# A minibinder on a strand and helix of YbeY

The surface that this minibinder covered on the endoribonuclease YbeY from Rhodobacterales consisted mainly of a β-strand and the helix that followed it. The strand offered backbone hydrogen bonds, and acidic side chains lay among the hydrophobic ones on both elements. Every structure and every judgment about binding described here was computed, not measured.

Target sequence: MASDSYEGSQAAFDAVELVIEDDRWLDAELLDLSARAAKAVGSWMQLPDLQIVVLGCDDARIAGLNAEFRGKAKPTNVLSWPSSDFADHAPGDKPEFPPSPELGDIAISYDTCLREAAEQGKPFADHVTHLLVHATLHLAGYDHIDDSDAETMENAEREILRKLDIPDPYLEYER

Starting binder, 67 residues: MEGYELVQLLIYDIPASKDAKKKIKEYIQEARKFAEENPDYEVQQQILINSKGDSRLRIYIYKRKNQ

In the starting model, the binder's second strand paired with the target strand, I47 with target I20 and I49 with target L18. The binder's first helix lay against target D23 and L26, with K21, K25 and R32 forming salt bridges to target E29, D27 and D23, respectively.

Each design was made from the running best and compared with it. Below, residues belong to the binder unless marked as the target's.

## Design 1: I24Y/Q45N/I47L

Helix residue I24 rested against target L26. On the strand, Q45 hydrogen-bonded to the backbone of target E21, and I47 touched target I20 and L26. The design underperformed in silico and was set aside.

Y24 still met target L26, and N45 bonded to target D23 instead. L47 kept its pairing with target I20, but both it and K21 lost target L26. Thinner cover of that leucine may have mattered, although no single substitution could be blamed.

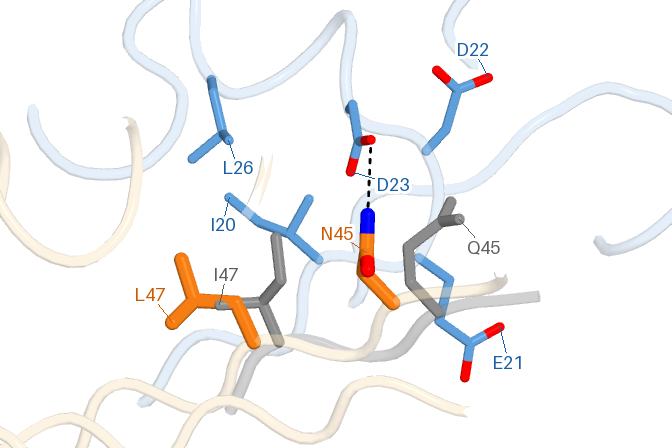
I47L and Q45N near target I20, E21, D23 and L26, with old side chains in gray, new ones in orange and target residues in blue. Here and below, any dashes link polar atoms that lie close in one sampled model; the text counts only contacts that most of the models share.

## Design 2: L48T

L48, between the two paired isoleucines of the strand, only grazed target L18. Predicted affinity was essentially unchanged, and the starting design remained the running best.

T48 brushed target L18 and V19, while I49 reached target L31 and S51 gained a backbone hydrogen bond to target D14. Threonine is β-branched and suits strands, but these additions brought no evident benefit.

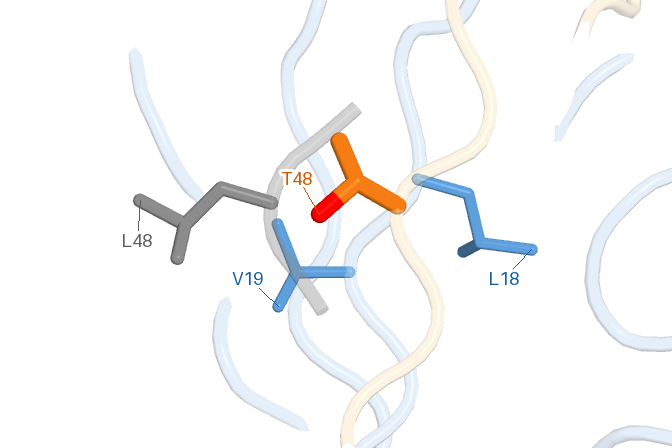
L48T beside target L18 and V19.

## Design 3: K18R/K25F/R32K

Loop residue K18 lightly touched target D4, while K25 and R32 held the helix's salt bridges to target D27 and D23. Together, the substitutions were expected to reduce affinity sharply and were dropped.

R18 found no lasting partner, and K32 preserved the bridge to target D23. F25 lay against target D23, L26 and D27, and I47 lost target L26. Trading a charge pair for an aromatic ring beside carboxylates was a plausible cost, though it was not tested alone.

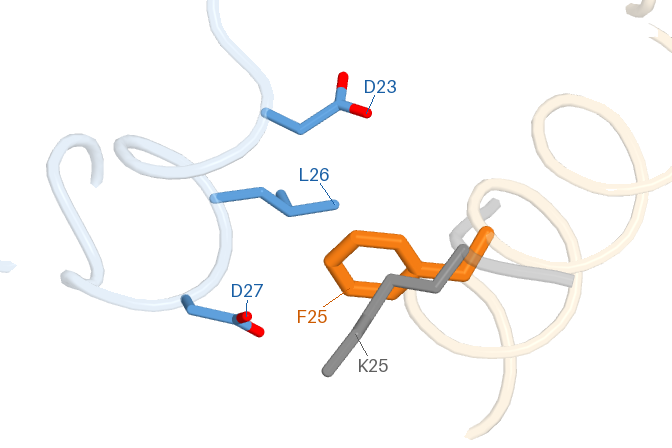
K25F with target D23, L26 and D27.

## Design 4: F34W/Q45P/Q46V

Helix residue F34 had no persistent target contact. Q45 bonded to the backbone of target E21, and Q46 leaned on target V19. This design performed on a par with the running best in silico and was not kept.

W34 stayed off the target. P45 gave up the hydrogen bond and skimmed target I20 and E21, V46 settled against target E21, and I49 reached target L31. The new packing may have offset the lost bond.

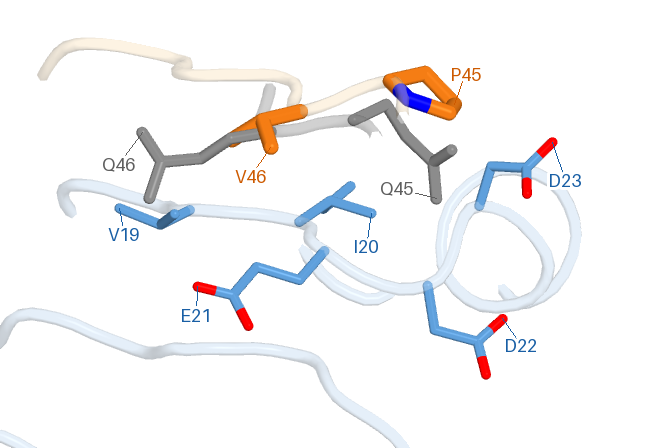
Q45P and Q46V beside target residues V19 through D23.

## Design 5: R32K/Q46L/I49L

R32 bridged to target D23, Q46 touched target V19, and I49 both paired with and lay against target L18. The design underperformed by a wide margin in silico and was discarded.

No reliable binding mode emerged, so its contacts could not be read. Lysine had kept the salt bridge in design 3, which cast some suspicion on the two strand substitutions, but their effects could not be separated.

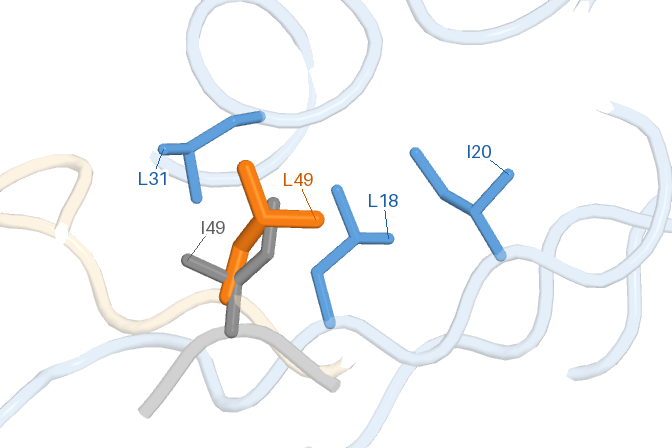
I49L near target L18, I20 and L31.

## Design 6: Q46V

Here only Q46, the strand residue lying on target V19, was replaced. A large reduction in affinity was expected, and the running best stood.

The binder could not be placed on the target with confidence. Because the same valine had been tolerated in design 4, its effect appeared to depend on other substitutions, most plausibly the adjacent proline.

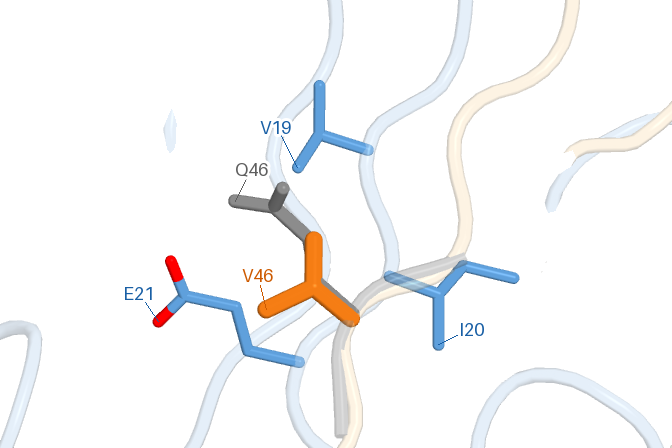
Q46V laid onto the earlier design's pose, near target V19, I20 and E21.

## Design 7: Q45P/Q46V/L48T

These substitutions all fell on the pairing strand, where Q45 bonded to the backbone of target E21, Q46 touched target V19 and L48 grazed target L18. The combination was expected to enhance affinity and became the running best.

P45 again skimmed target I20 and E21, and V46 rested on target E21. T48 now covered target V19, and Q44 took over the hydrogen bond to the backbone of target E21. I49 gained target L31, although I47 lost target L26. Neither part had helped in designs 2 and 4, so the gain seemed cooperative, with neighbors replacing the contacts that the two glutamines had given up.

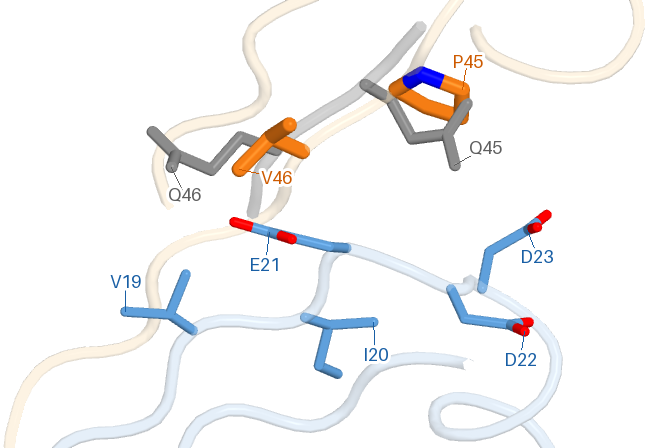
Q45P and Q46V with target V19, I20, E21 and D23.

## Design 8: K21R/R32Y/I49K

K21 touched target L26 and bridged to target E29, R32 bridged to target D23, and I49 lay against target L18 and L31. Against the running best, this design underperformed severely in silico and was dropped.

The binder slid into another strand register, with P45 pairing with target I20, I47 with target L18 and K49 with target D14. R21 kept the bridge to target E29, Y32 bonded to the backbone of target I20, and K49 bridged to target D32. Removing a charged anchor and a hydrophobic one together may have allowed the slip.

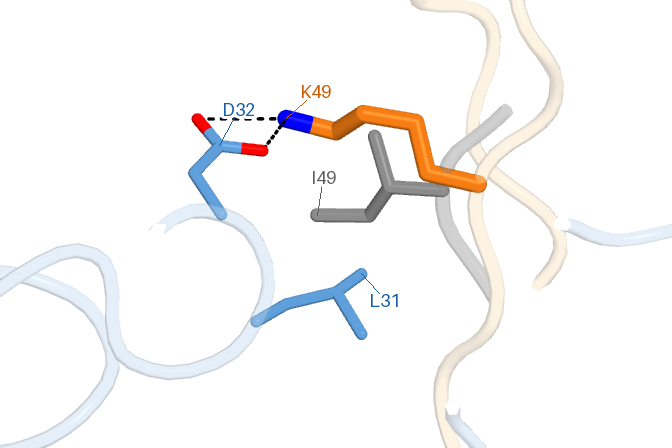
I49K near target L31 and D32, with the old binder laid onto the new pose.

## Design 9: S51I

In the running best, S51 sat in the loop after the pairing strand and made only glancing contact with target V16 and E17. Isoleucine was expected to reduce affinity, so serine stayed.

I51 found no stable partner, and the binder shifted. K21 lost target L26, I28 moved from target D23 to L26, and Q44 lost its hydrogen bond. A bulky, β-branched residue may have suited this loop less well than a small polar one.

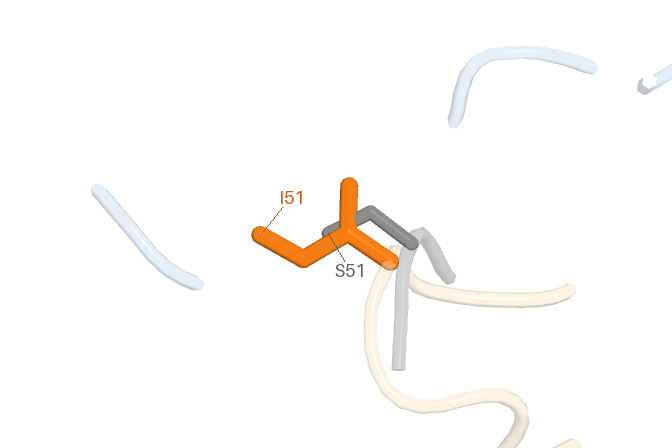
S51I, with the old binder laid onto the new pose and no target residue close enough to draw.

## Design 10: I11V

I11, on the binder's first strand, made no sustained contact with the target. Shortening it left predicted affinity about level, and the substitution was not kept. V11 also stayed clear of the target, and the loss of a methyl group was apparently tolerated.

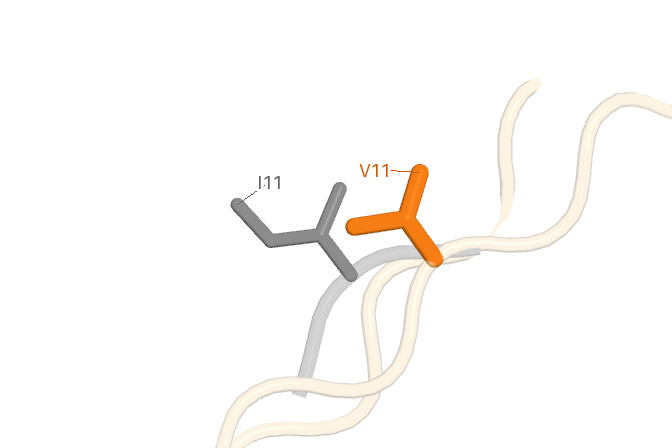
I11V, with no target residue close enough to draw.

## Design 11: I28L

Helix residue I28 rested against target D23. Its isomer, leucine, was expected to reduce affinity greatly and was rejected.

L28 merely brushed target I20 and L26. K21 lost target L26, and both Q44 and V46 lost target E21. Moving the side chain's branch point may have unseated the helix enough to disturb the strand contacts as well.

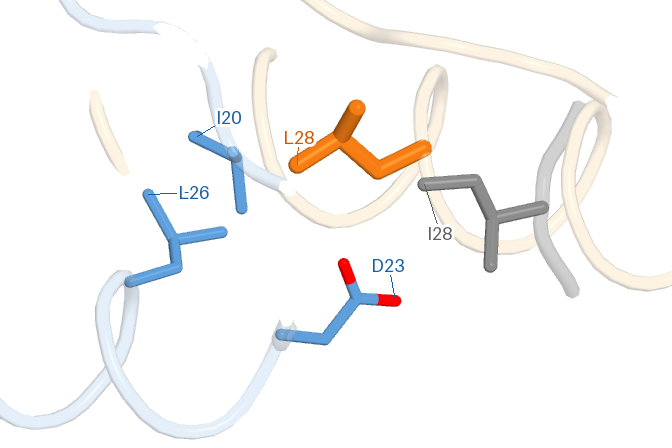
I28L among target I20, D23 and L26.

## Design 12: K21L/Q44K/V46S

K21 engaged target L26 and E29, Q44 bonded to the backbone of target E21, and V46 lay against the same glutamate. The resulting design underperformed badly in silico, leaving the running best in place.

In a shifted pose, L21 still touched target L26 but could form no salt bridge. K44 had no regular partner, and S46 only grazed target V19. Losses on both helix and strand probably added up, though their shares were unknown.

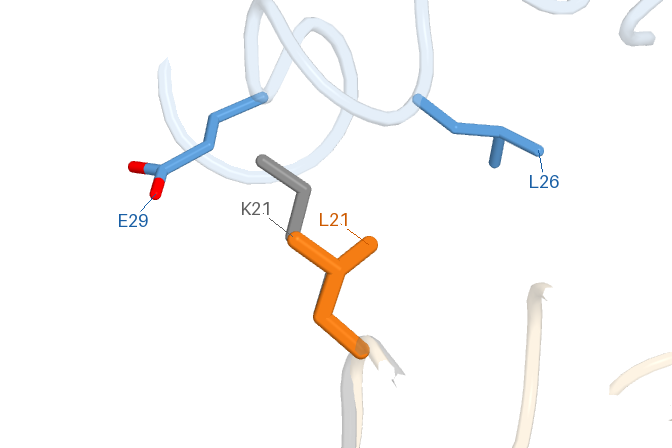
K21L near target L26 and E29, with the old binder laid onto the new pose.

## Design 13: P45F/T48R/N66Q

P45 skimmed target I20 and E21, T48 covered target V19, and N66, near the C-terminus, lay off the interface. Expected affinity fell steeply, and none of the substitutions was retained.

The prediction gave no dependable pose. Two much larger side chains may have crowded the pairing strand, but there were no contacts to confirm this.

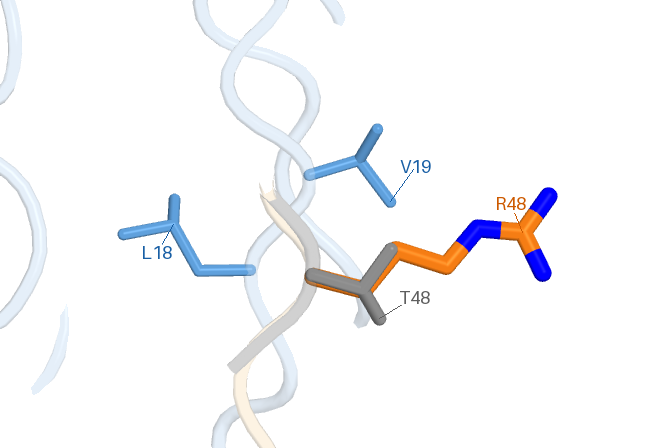
T48R laid onto the earlier design's pose, beside target L18 and V19.

## Design 14: V46F

V46 sat on the pairing strand against target E21. With phenylalanine there, the design underperformed heavily in silico, and valine was retained.

The binder moved, and F46 lay on target E17 and V19, farther back along the target strand. The ring may have been too large for the place that valine had occupied.

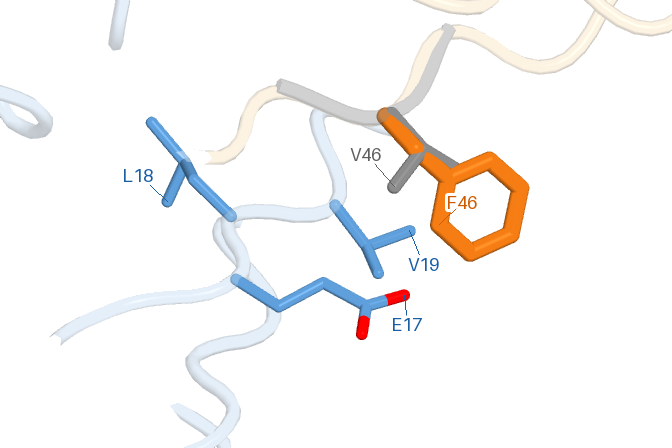
V46F near target E17, L18 and V19, with the old binder laid onto the new pose.

## Design 15: R58Y

R58, on the binder's third strand, had no lasting contact with the target. The tyrosine variant outperformed the running best in silico and replaced it.

Y58 made no lasting contact either, so the contacts did not explain the gain. Tyrosine favors β-structure and might have steadied the binder's own sheet.

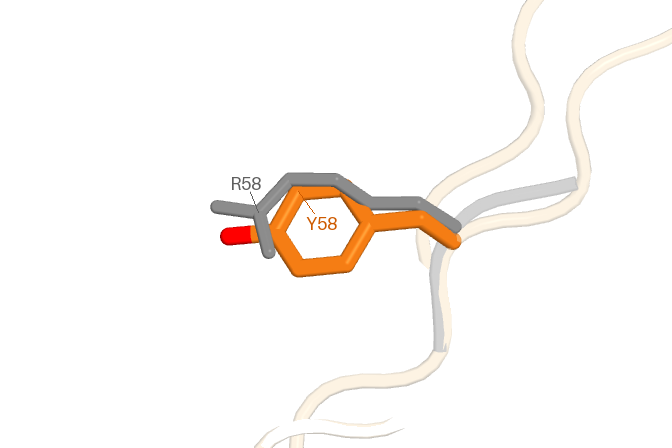
R58Y, with no target residue close enough to draw.

## Design 16: Y60F

Y60 lay on the same third strand and did not engage the target. Removing its hydroxyl made no appreciable difference in silico, and tyrosine was kept. F60 likewise stayed off the interface.

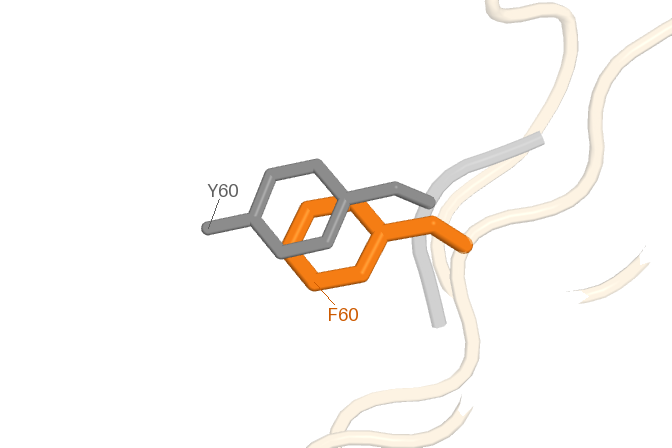
Y60F, with no target residue close enough to draw.

## The final design

The best design overall was design 15, carrying Q45P/Q46V/L48T/R58Y. It far outperformed the starting binder in silico, and its interface was predicted with confidence.

Final sequence: MEGYELVQLLIYDIPASKDAKKKIKEYIQEARKFAEENPDYEVQPVITINSKGDSRLYIYIYKRKNQ

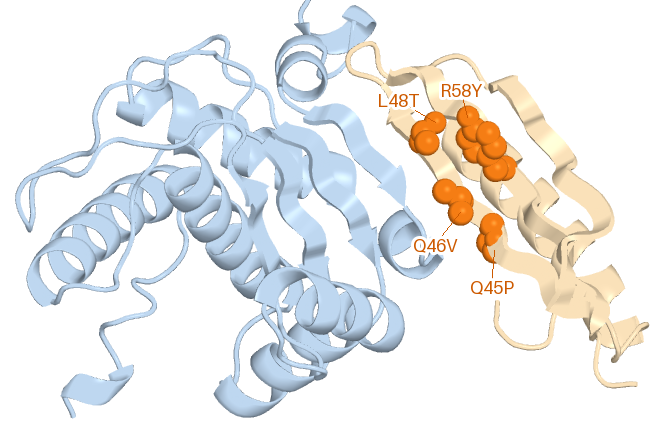
The final complex, with the target in pale blue, the binder in pale orange and side chains that differ from the start as orange spheres.

## What this target wants from a binder

The predictions favored a binder strand held in register, with the hydrophobic I47 and I49 paired to target I20 and L18, and I49 also reaching target L31. At one end, the polar Q44 bonded to the backbone of target E21. At the other, the small S51 bonded to the backbone of target D14. The compact P45, V46 and T48 were favored as a set, and tyrosine was preferred to arginine at position 58, away from the interface.

On the helix, the favored designs kept positive side chains at 21, 25 and 32, facing target E29, D27 and D23. I24 and the aliphatic stems of K21 and K25 covered target L26, and position 28 called for isoleucine against target D23.

The predictions argued against valine at 46 on its own, phenylalanine at 46, isoleucine at 51 and leucine at 28. Designs that removed a helix salt bridge, replaced I47 or I49, or put bulky residues at 45 and 48 also fared worse, although those substitutions were only tested in combinations.